The target is a DUF6881 domain-containing protein from Paraburkholderia.

Target sequence: MRVSDKPGKADGEQKMDEAFQPIYIDVAWTHDFEAEPIRLVSQLDNQRYEVRKLEFFRDGRVGYADGLKSAMGTQLGELPVPPLIEINSDAQFDARIIESTLFNQLWSKHAFGPEA

Starting nanobody: QVQLVESGGGSVQAGGSLRLSCAASGTTSSIKAMGWFRQAPGKEREGVAALYTISGNPYYADSVKGRFTVSLDNAKNTVYLQMNSLKPEDTALYYCAATSLAGYLAGRSNFYDYWGQGTQVTVSA

Predicted starting complex, target first:
């Protein structure tokens, strides 16, 4: 698709490049638990480990973690995140890829507040 | 309620092998995933491997891929961790854990409901 110092002429219309970029996922979790998140939004590295994460709770609280700081008990995962097709094989979950701009907007809104 | 008992730890020279076992008892039909975690002195706990019951797929930390294999014996309610080509950096206290929540979350120790007491693995150079 794009661009480039490589020979080729991309075009078109779409665009998630095969280039080496972080993957961002947005996972809705349907359940009746009071204290578990209902939405998990993660930035993944090229080995599919979470490097930044937001968790949205039923009561409106938002947790976050980036390896240096955290809030609301949110923790980065300790194993690689499965492919979306595997996550979505469980009816409790609805996972999708999102763009970095959306992730960064959510991160800026929720993870850089002065204090809890 | 689920109880987990690990066994199989010990000391071995680099390049050697060990097999850890984790026997589960109690209401094991509610388990959605089982996993192995480890903690070395002075380090944070990290995930080693998990086996997700929905898909049957195992997942591994990159540092152990190709060397470790997780498997389940349903008849004995026992999960195993076969550890080959061991390295000194594999030295740690190894914990078995189980969760009833969901397989996707099995990579996160804070979503595990049940934990064993741990078994020590020591790999000398």
């Amino acid at each position: 698709m794009r661009v480039s110092d490589k020979p080729g002429k991309a075009d078109g219309e779409q665009k998630m490049d095969e280039a080496f970029q972080p993957i961002y996922i947005d996972v809705a979790w349907t359940h009746d638990f009071e204290a578990e998140p209902i939405r998990l939004v993660s930035q993944l590295d090229n080995q599919r480990y979470e490097v930044r994460k937001l968790e949205f709770f039923r009561d409106g609280r938002v947790g976050y973690a980036d390896g240096l700081k955290s809030a609301m008990g949110t923790q980065l995962g300790e194993l690689p995140v499965p492919p979306l097709i595997e996550i979505n094989s469980d009816a409790q979950f609805d996972a999708r890829i999102i763009e970095s701009t959306l992730f960064n907007q959510l991160w800026s809104k929720h993870a850089f507040g002065p204090e809890a | 309620q689920v109880q987990l008992v690990e066994s199989g730890g010990g000391s071995v020279q680099a390049g050697g092998s060990l097999r850890l076992s984790c026997a589960a008892s109690g209401t094991t039909s509610s388990i959605k995933a089982m996993g192995w975690f480890r903690q070395a002195p002075g380090k944070e706990r990290e995930g080693v491997a998990a086996l997700y019951t929905i898909s049957g797929n195992p997942y591994y930390a990159d540092s152990v891929k190709g060397r470790f294999t997780v498997s389940l014996d349903n008849a004995k309610n026992t999960v195993y961790l076969q550890m080959n080509s061991l390295k000194p950096e594999d030295t740690a206290l190894y914990y078995c854990a189980a969760t009833s929540l969901a397989g996707y979350l099995a990579g996160r120790s804070n979503f595990y409901d049940y934990w064993g007491q741990g078994t020590q693995v020591t790999v000398s150079a």

Every structure and every effect on binding described here is computed, not measured.

We begin with F111A in CDR3, which leaves predicted affinity about the same. The binder's Phe111 lies against target Trp29, Glu36 and Pro37, whereas alanine makes no lasting contact. Other binder residues may compensate, as Leu101 reaches Trp29 and Arg108 forms a salt bridge with Glu36. The starting design remains the current lead.

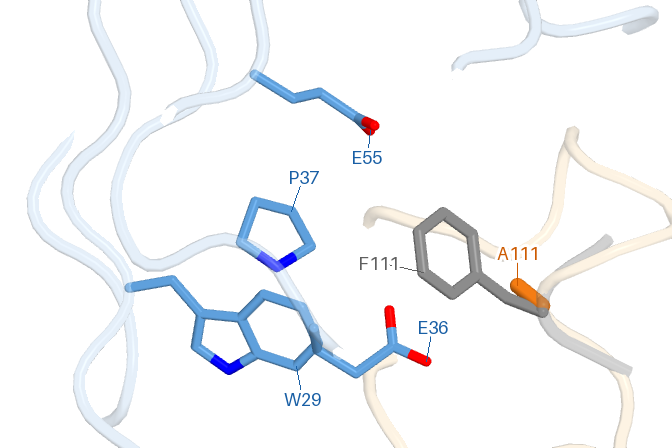
F111A near target Trp29, Glu36 and Pro37, with the old side chain gray, the new one orange and target residues blue. Each close-up shows one of several predicted models, with close polar atoms joined by dashes; the discussion ignores those that don't recur across predictions.

S55T, in CDR2, comes out about level in the prediction. Threonine keeps serine's hydrogen bond to target Glu86 and, with its extra methyl group, also rests against that residue. The added contact brings no evident benefit, so serine stays.

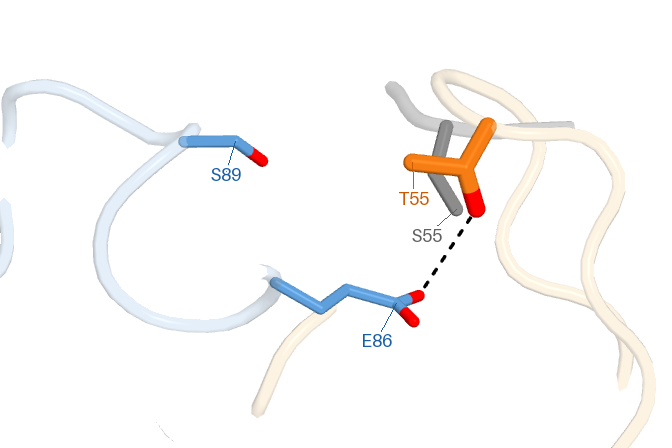
S55T beside target Glu86 and Ser89.

G103L+Y104N is predicted to impair binding severely. In the current lead's CDR3, Gly103 grazes target Asp90, while Tyr104 sits among the target's hydrophobic Val27, Val81, Ile87 and Phe93. The variant cannot be placed reliably on the target. A small, polar asparagine probably suits that patch poorly, although the leucine may share the blame.

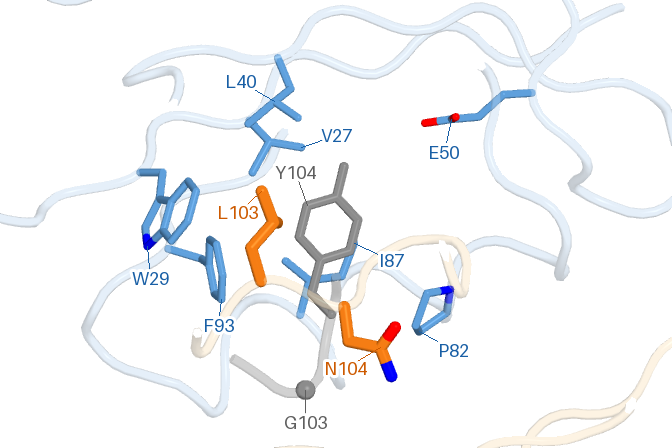
G103L+Y104N with target Val27, Pro82, Ile87 and Phe93.

With Y59F+S109D, predicted affinity decreases sharply, and no dependable bound structure emerges. The binder's Tyr59, in CDR2, lies along target Pro82 and Pro83 and hydrogen-bonds to Glu86, while Ser109 in CDR3 hydrogen-bonds to target Glu78. Both hydroxyls disappear, and aspartate would put a negative charge beside another. Either change could be responsible.

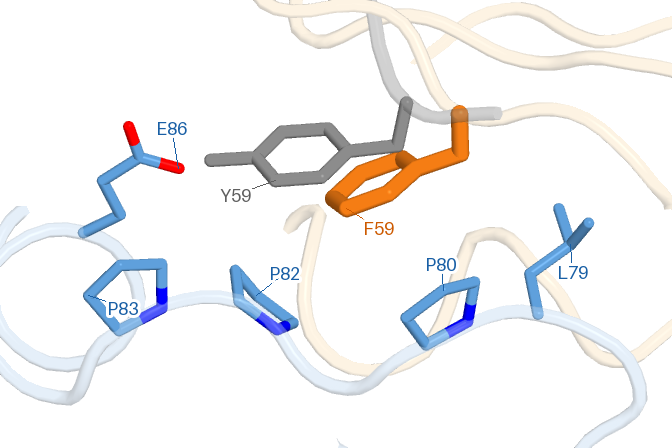
Y59F beside target Pro82, Pro83 and Glu86.

N57Y+A106Y is expected to reduce affinity. In CDR2, Tyr57 still touches target Glu86 but lacks asparagine's hydrogen bond, and the binder's Tyr59 loses its bond to Glu86 too. CDR3 position 106 only brushes target Leu79, before and after. The lost bonds are a plausible cause, though this pair does not separate the changes.

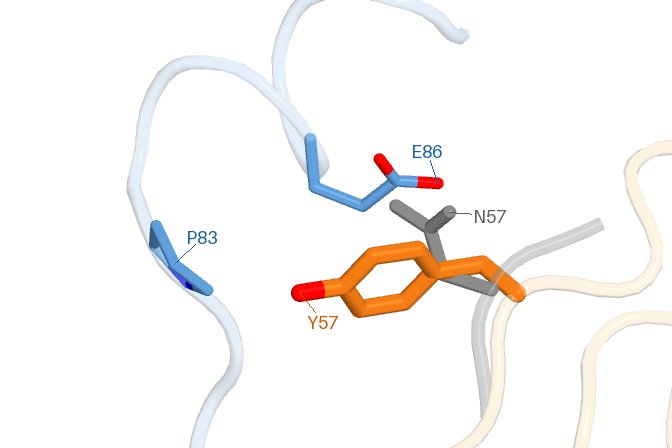
N57Y near target Pro83 and Glu86, with the old binder overlaid on the new pose.

G103L+F111V comes out behind in the prediction. The binder's Leu103 gains contact with target Pro82, but Val111 gives up the ring's contacts with target Trp29, Glu36 and Pro37. Since alanine lost those without penalty, the cost may come from the leucine or from valine's branched shape.

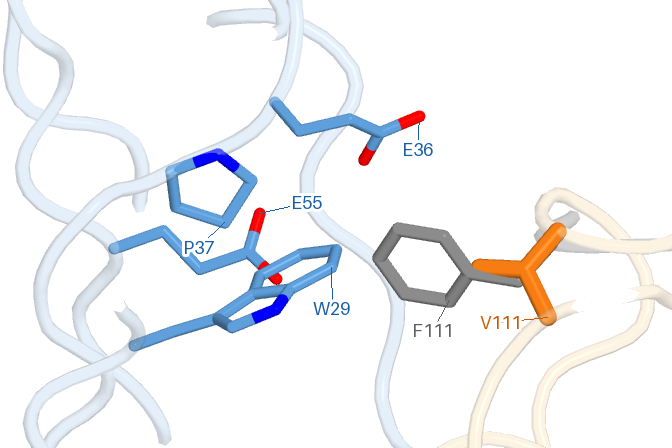
F111V with target Trp29, Glu36 and Pro37.

Y52I is predicted to boost binding. Tyrosine at this CDR2 position leans on target Pro82, while isoleucine settles against Glu86, and the binder's Leu101 picks up target Trp29. A more compact hydrophobic side chain may fit better beside the hydrogen bonds surrounding Glu86. This variant becomes the current lead.

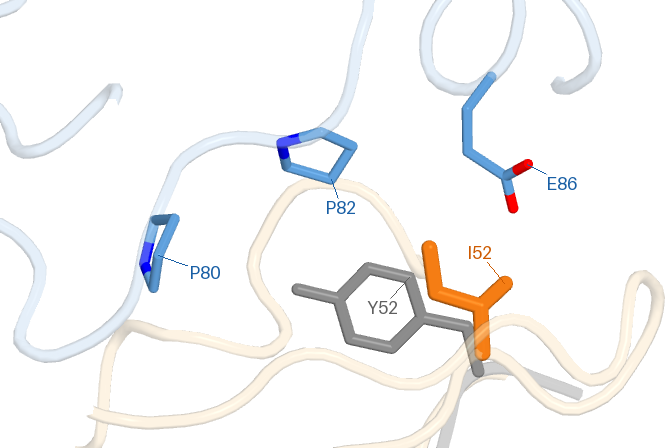
Y52I among target Pro80, Pro82 and Glu86.

Adding N57D is predicted to diminish binding. The binder's aspartate has nearly the shape of asparagine and still touches target Glu86, but the hydrogen bond is gone. A donor has become a negative charge facing another, so repulsion is a likely explanation.

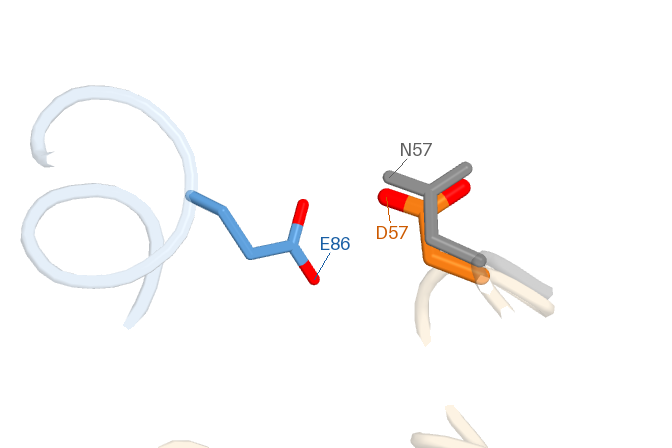
N57D next to target Glu86.

Predicted affinity decreases with F111L. In the current lead, Phe111 contacts target Glu36 and Pro37, whereas leucine only skims Glu36. The binder's Tyr104 also loses target Leu40, although other CDR3 residues gain contacts. Because alanine was tolerated in the starting design, losing the ring is an incomplete explanation.

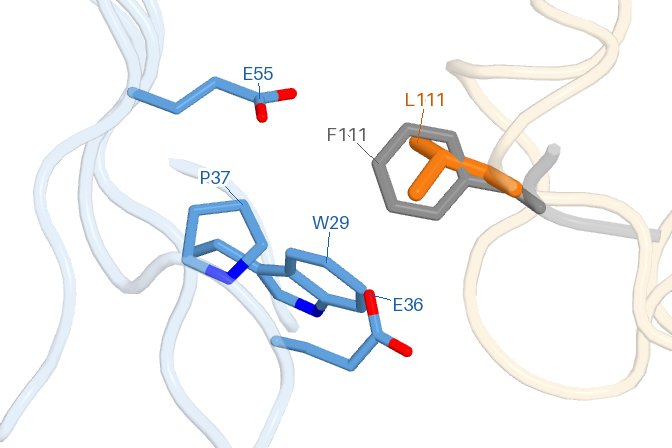
F111L near target Trp29, Glu36 and Pro37.

L105R comes out far behind in the prediction. Leu105, in CDR3, rests on target Trp29, and with arginine there is no trustworthy bound arrangement to inspect. The likely problem is a long, charged side chain in a spot suited to a compact hydrophobic one.

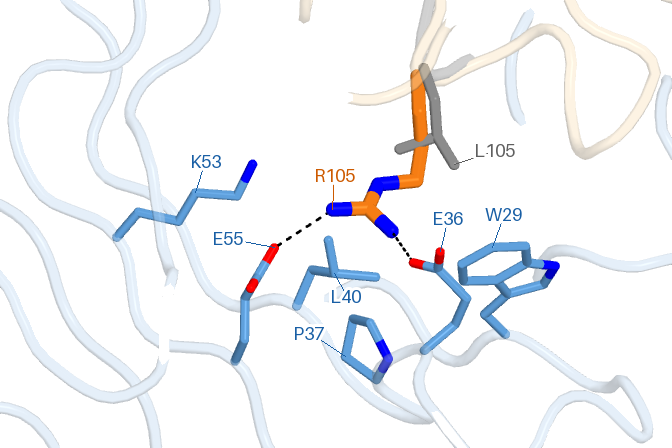
L105R with target Trp29, Leu40, Lys53 and Glu55.

M34Y+L101R is expected to enhance affinity. In CDR3, Arg101 keeps leucine's contact with target Phe33 and its backbone hydrogen bond to Gln92, and trades contact with Trp29 for a salt bridge to Glu36. Position 34, in CDR1, has no stable target contact either way. Among other shifts, the binder's Lys32 pairs with target Asp90, and its Arg108 switches from target Glu50 to Glu36. Better charge pairing may explain the gain, but neither change is tested alone. Both enter the current lead.

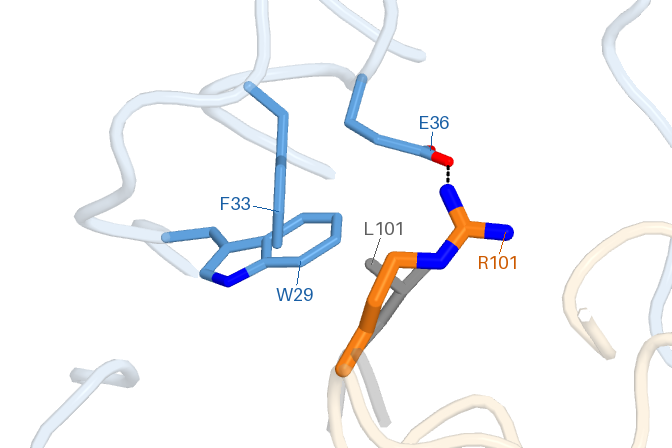
L101R beside target Trp29, Phe33 and Glu36.

I54D is predicted to impair binding. Neither side chain at this CDR2 position holds a contact with the target, so the effect appears indirect. Some contacts form elsewhere while others vanish, including the salt bridge from binder Lys32 to target Asp90, and no clear cause stands out.

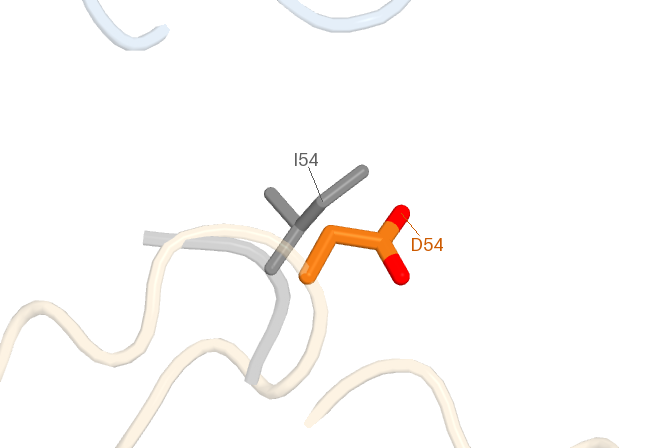
I54D, with no target residue near enough to show.

N57Y, now on its own, is expected to reduce affinity. The binder's new ring spreads over target Pro82, Pro83 and Glu86, but the hydrogen bond to Glu86 goes, and binder Tyr59 loses touch with Pro83. Every replacement tried for Asn57 breaks its bond, suggesting that it matters more than added surface contact.

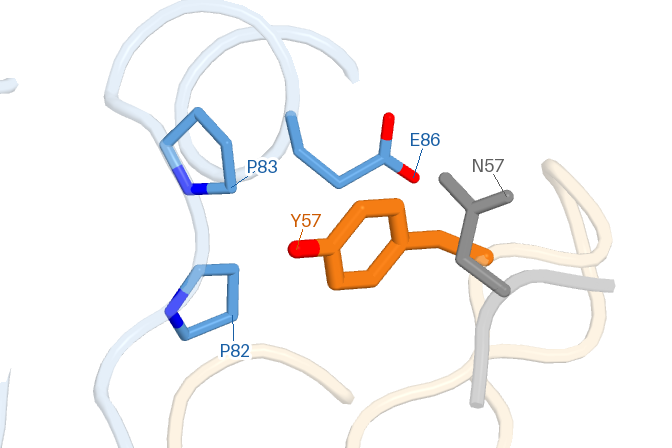
N57Y against target Pro82, Pro83 and Glu86.

With I54D+F111K, predicted affinity increases. The binder's Asp54 still makes no lasting contact. Where Phe111 lay against target Trp29 and Glu36, lysine runs along Glu36 and forms a salt bridge with it. Since I54D alone set back the same lead, the lysine probably supplies the gain, offering a charge that alanine, valine and leucine could not. Both changes are carried forward.

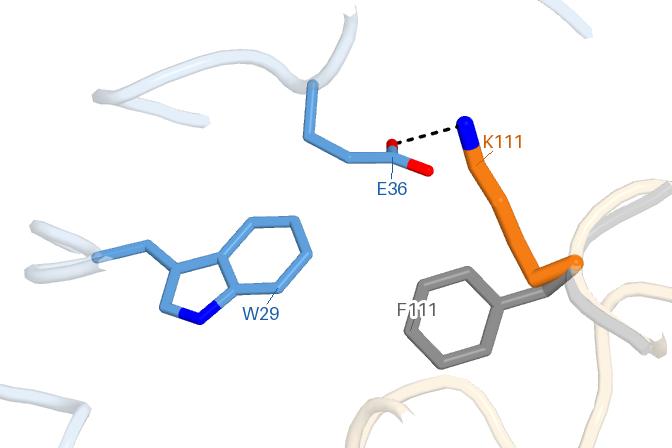
F111K near target Trp29 and Glu36.

R108K is predicted to diminish binding. Either side chain at this CDR3 position touches target Gly77 and sits near the like-charged Lys53. Lysine even adds a salt bridge to target Glu50, and binder Lys111 gains one to target Glu55. The contacts do not explain the decline, and arginine stays.

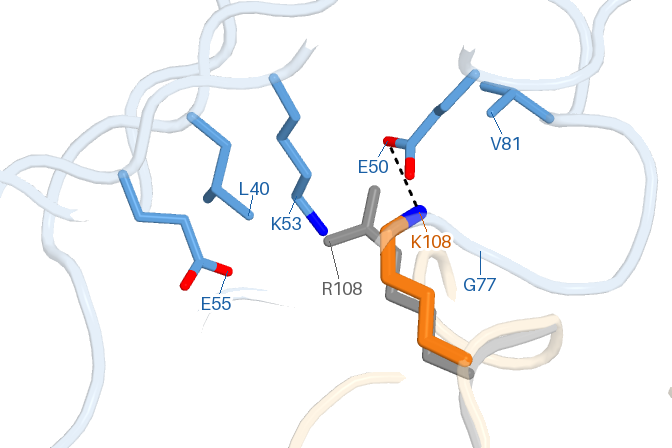
R108K among target Glu50, Lys53, Glu55 and Gly77.

G103Y+N110K is expected to reduce affinity greatly. In CDR3, Tyr103 loses glycine's faint contact with target Asp90, and Lys110 only brushes target Gln75, where asparagine sat closely. Binder Arg101 also loses its backbone hydrogen bond to target Gln92. Replacing glycine may distort the loop, but that change is never tested alone.

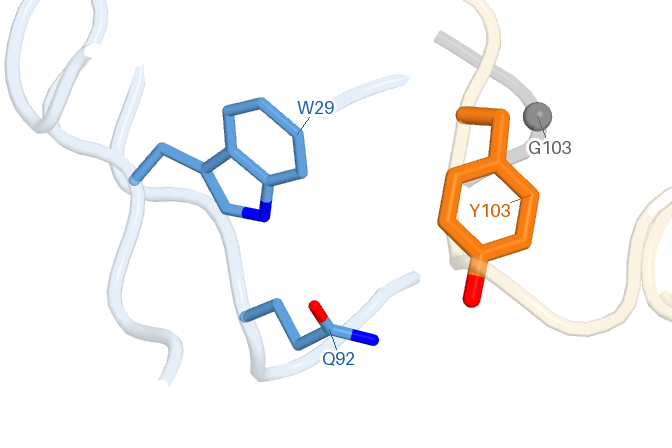
G103Y with target Trp29 and Gln92.

T99L is predicted to improve binding. Neither threonine nor leucine at this CDR3 position steadily touches the target. Binder Arg101 regains target Phe33, while binder Phe37, Tyr104 and Asn110 lose contact with target Glu78, Val81 and Gln75, respectively. Leucine may support the loop from within, though the contacts leave the reason open. The change is kept.

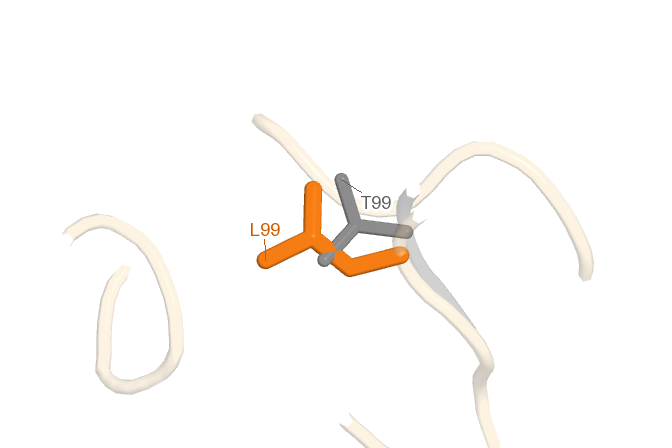
T99L, with no target residue close enough to draw.

The best design therefore carries M34Y+Y52I+I54D+T99L+L101R+F111K. It comes out far ahead of the start in the prediction, with a confidently modelled interface.

Final sequence: QVQLVESGGGSVQAGGSLRLSCAASGTTSSIKAYGWFRQAPGKEREGVAALITDSGNPYYADSVKGRFTVSLDNAKNTVYLQMNSLKPEDTALYYCAALSRAGYLAGRSNKYDYWGQGTQVTVSA

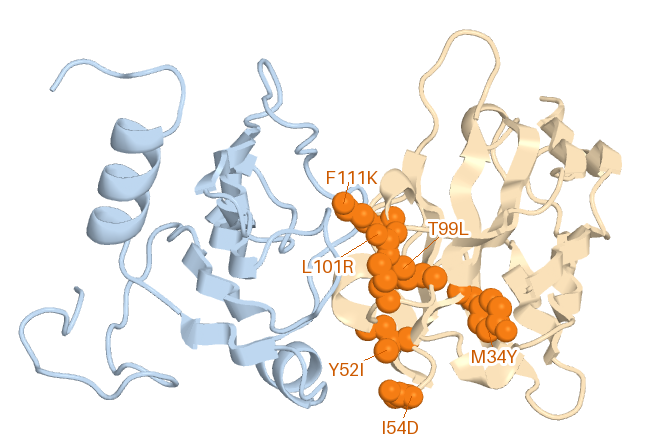
The final complex, with the target pale blue, the binder pale orange and side chains that differ from the start as orange spheres.

What does this target want from a binder? The predictions favor a hydrophobic center in CDR3, with Tyr104 against target Val27, Leu40, Ile87 and Phe93, Ala102 on target Phe93, and Leu105 on target Trp29. Around it they favor positive side chains facing acids: Arg101 and Lys111 at target Glu36, and Arg108 at target Glu55. Leucine is preferred to threonine at binder position 99, away from direct contact.

In CDR2, they favor hydrogen-bond donors around target Glu86, namely serine or threonine at 55, Asn57 and Tyr59, with Ile52 alongside. Target Glu78 is held by hydrogen bonds from binder Ser109 and the backbones of Gly47 and Gly107, while the framework's Asp62 meets target Gln47 and Tyr49.

The predictions argue against aspartate or tyrosine at binder position 57, arginine at 105, lysine at 108 and leucine at 111. With less certainty, because the changes came in pairs, they also discourage bulk at 103 and giving up Tyr59, Tyr104 or Ser109.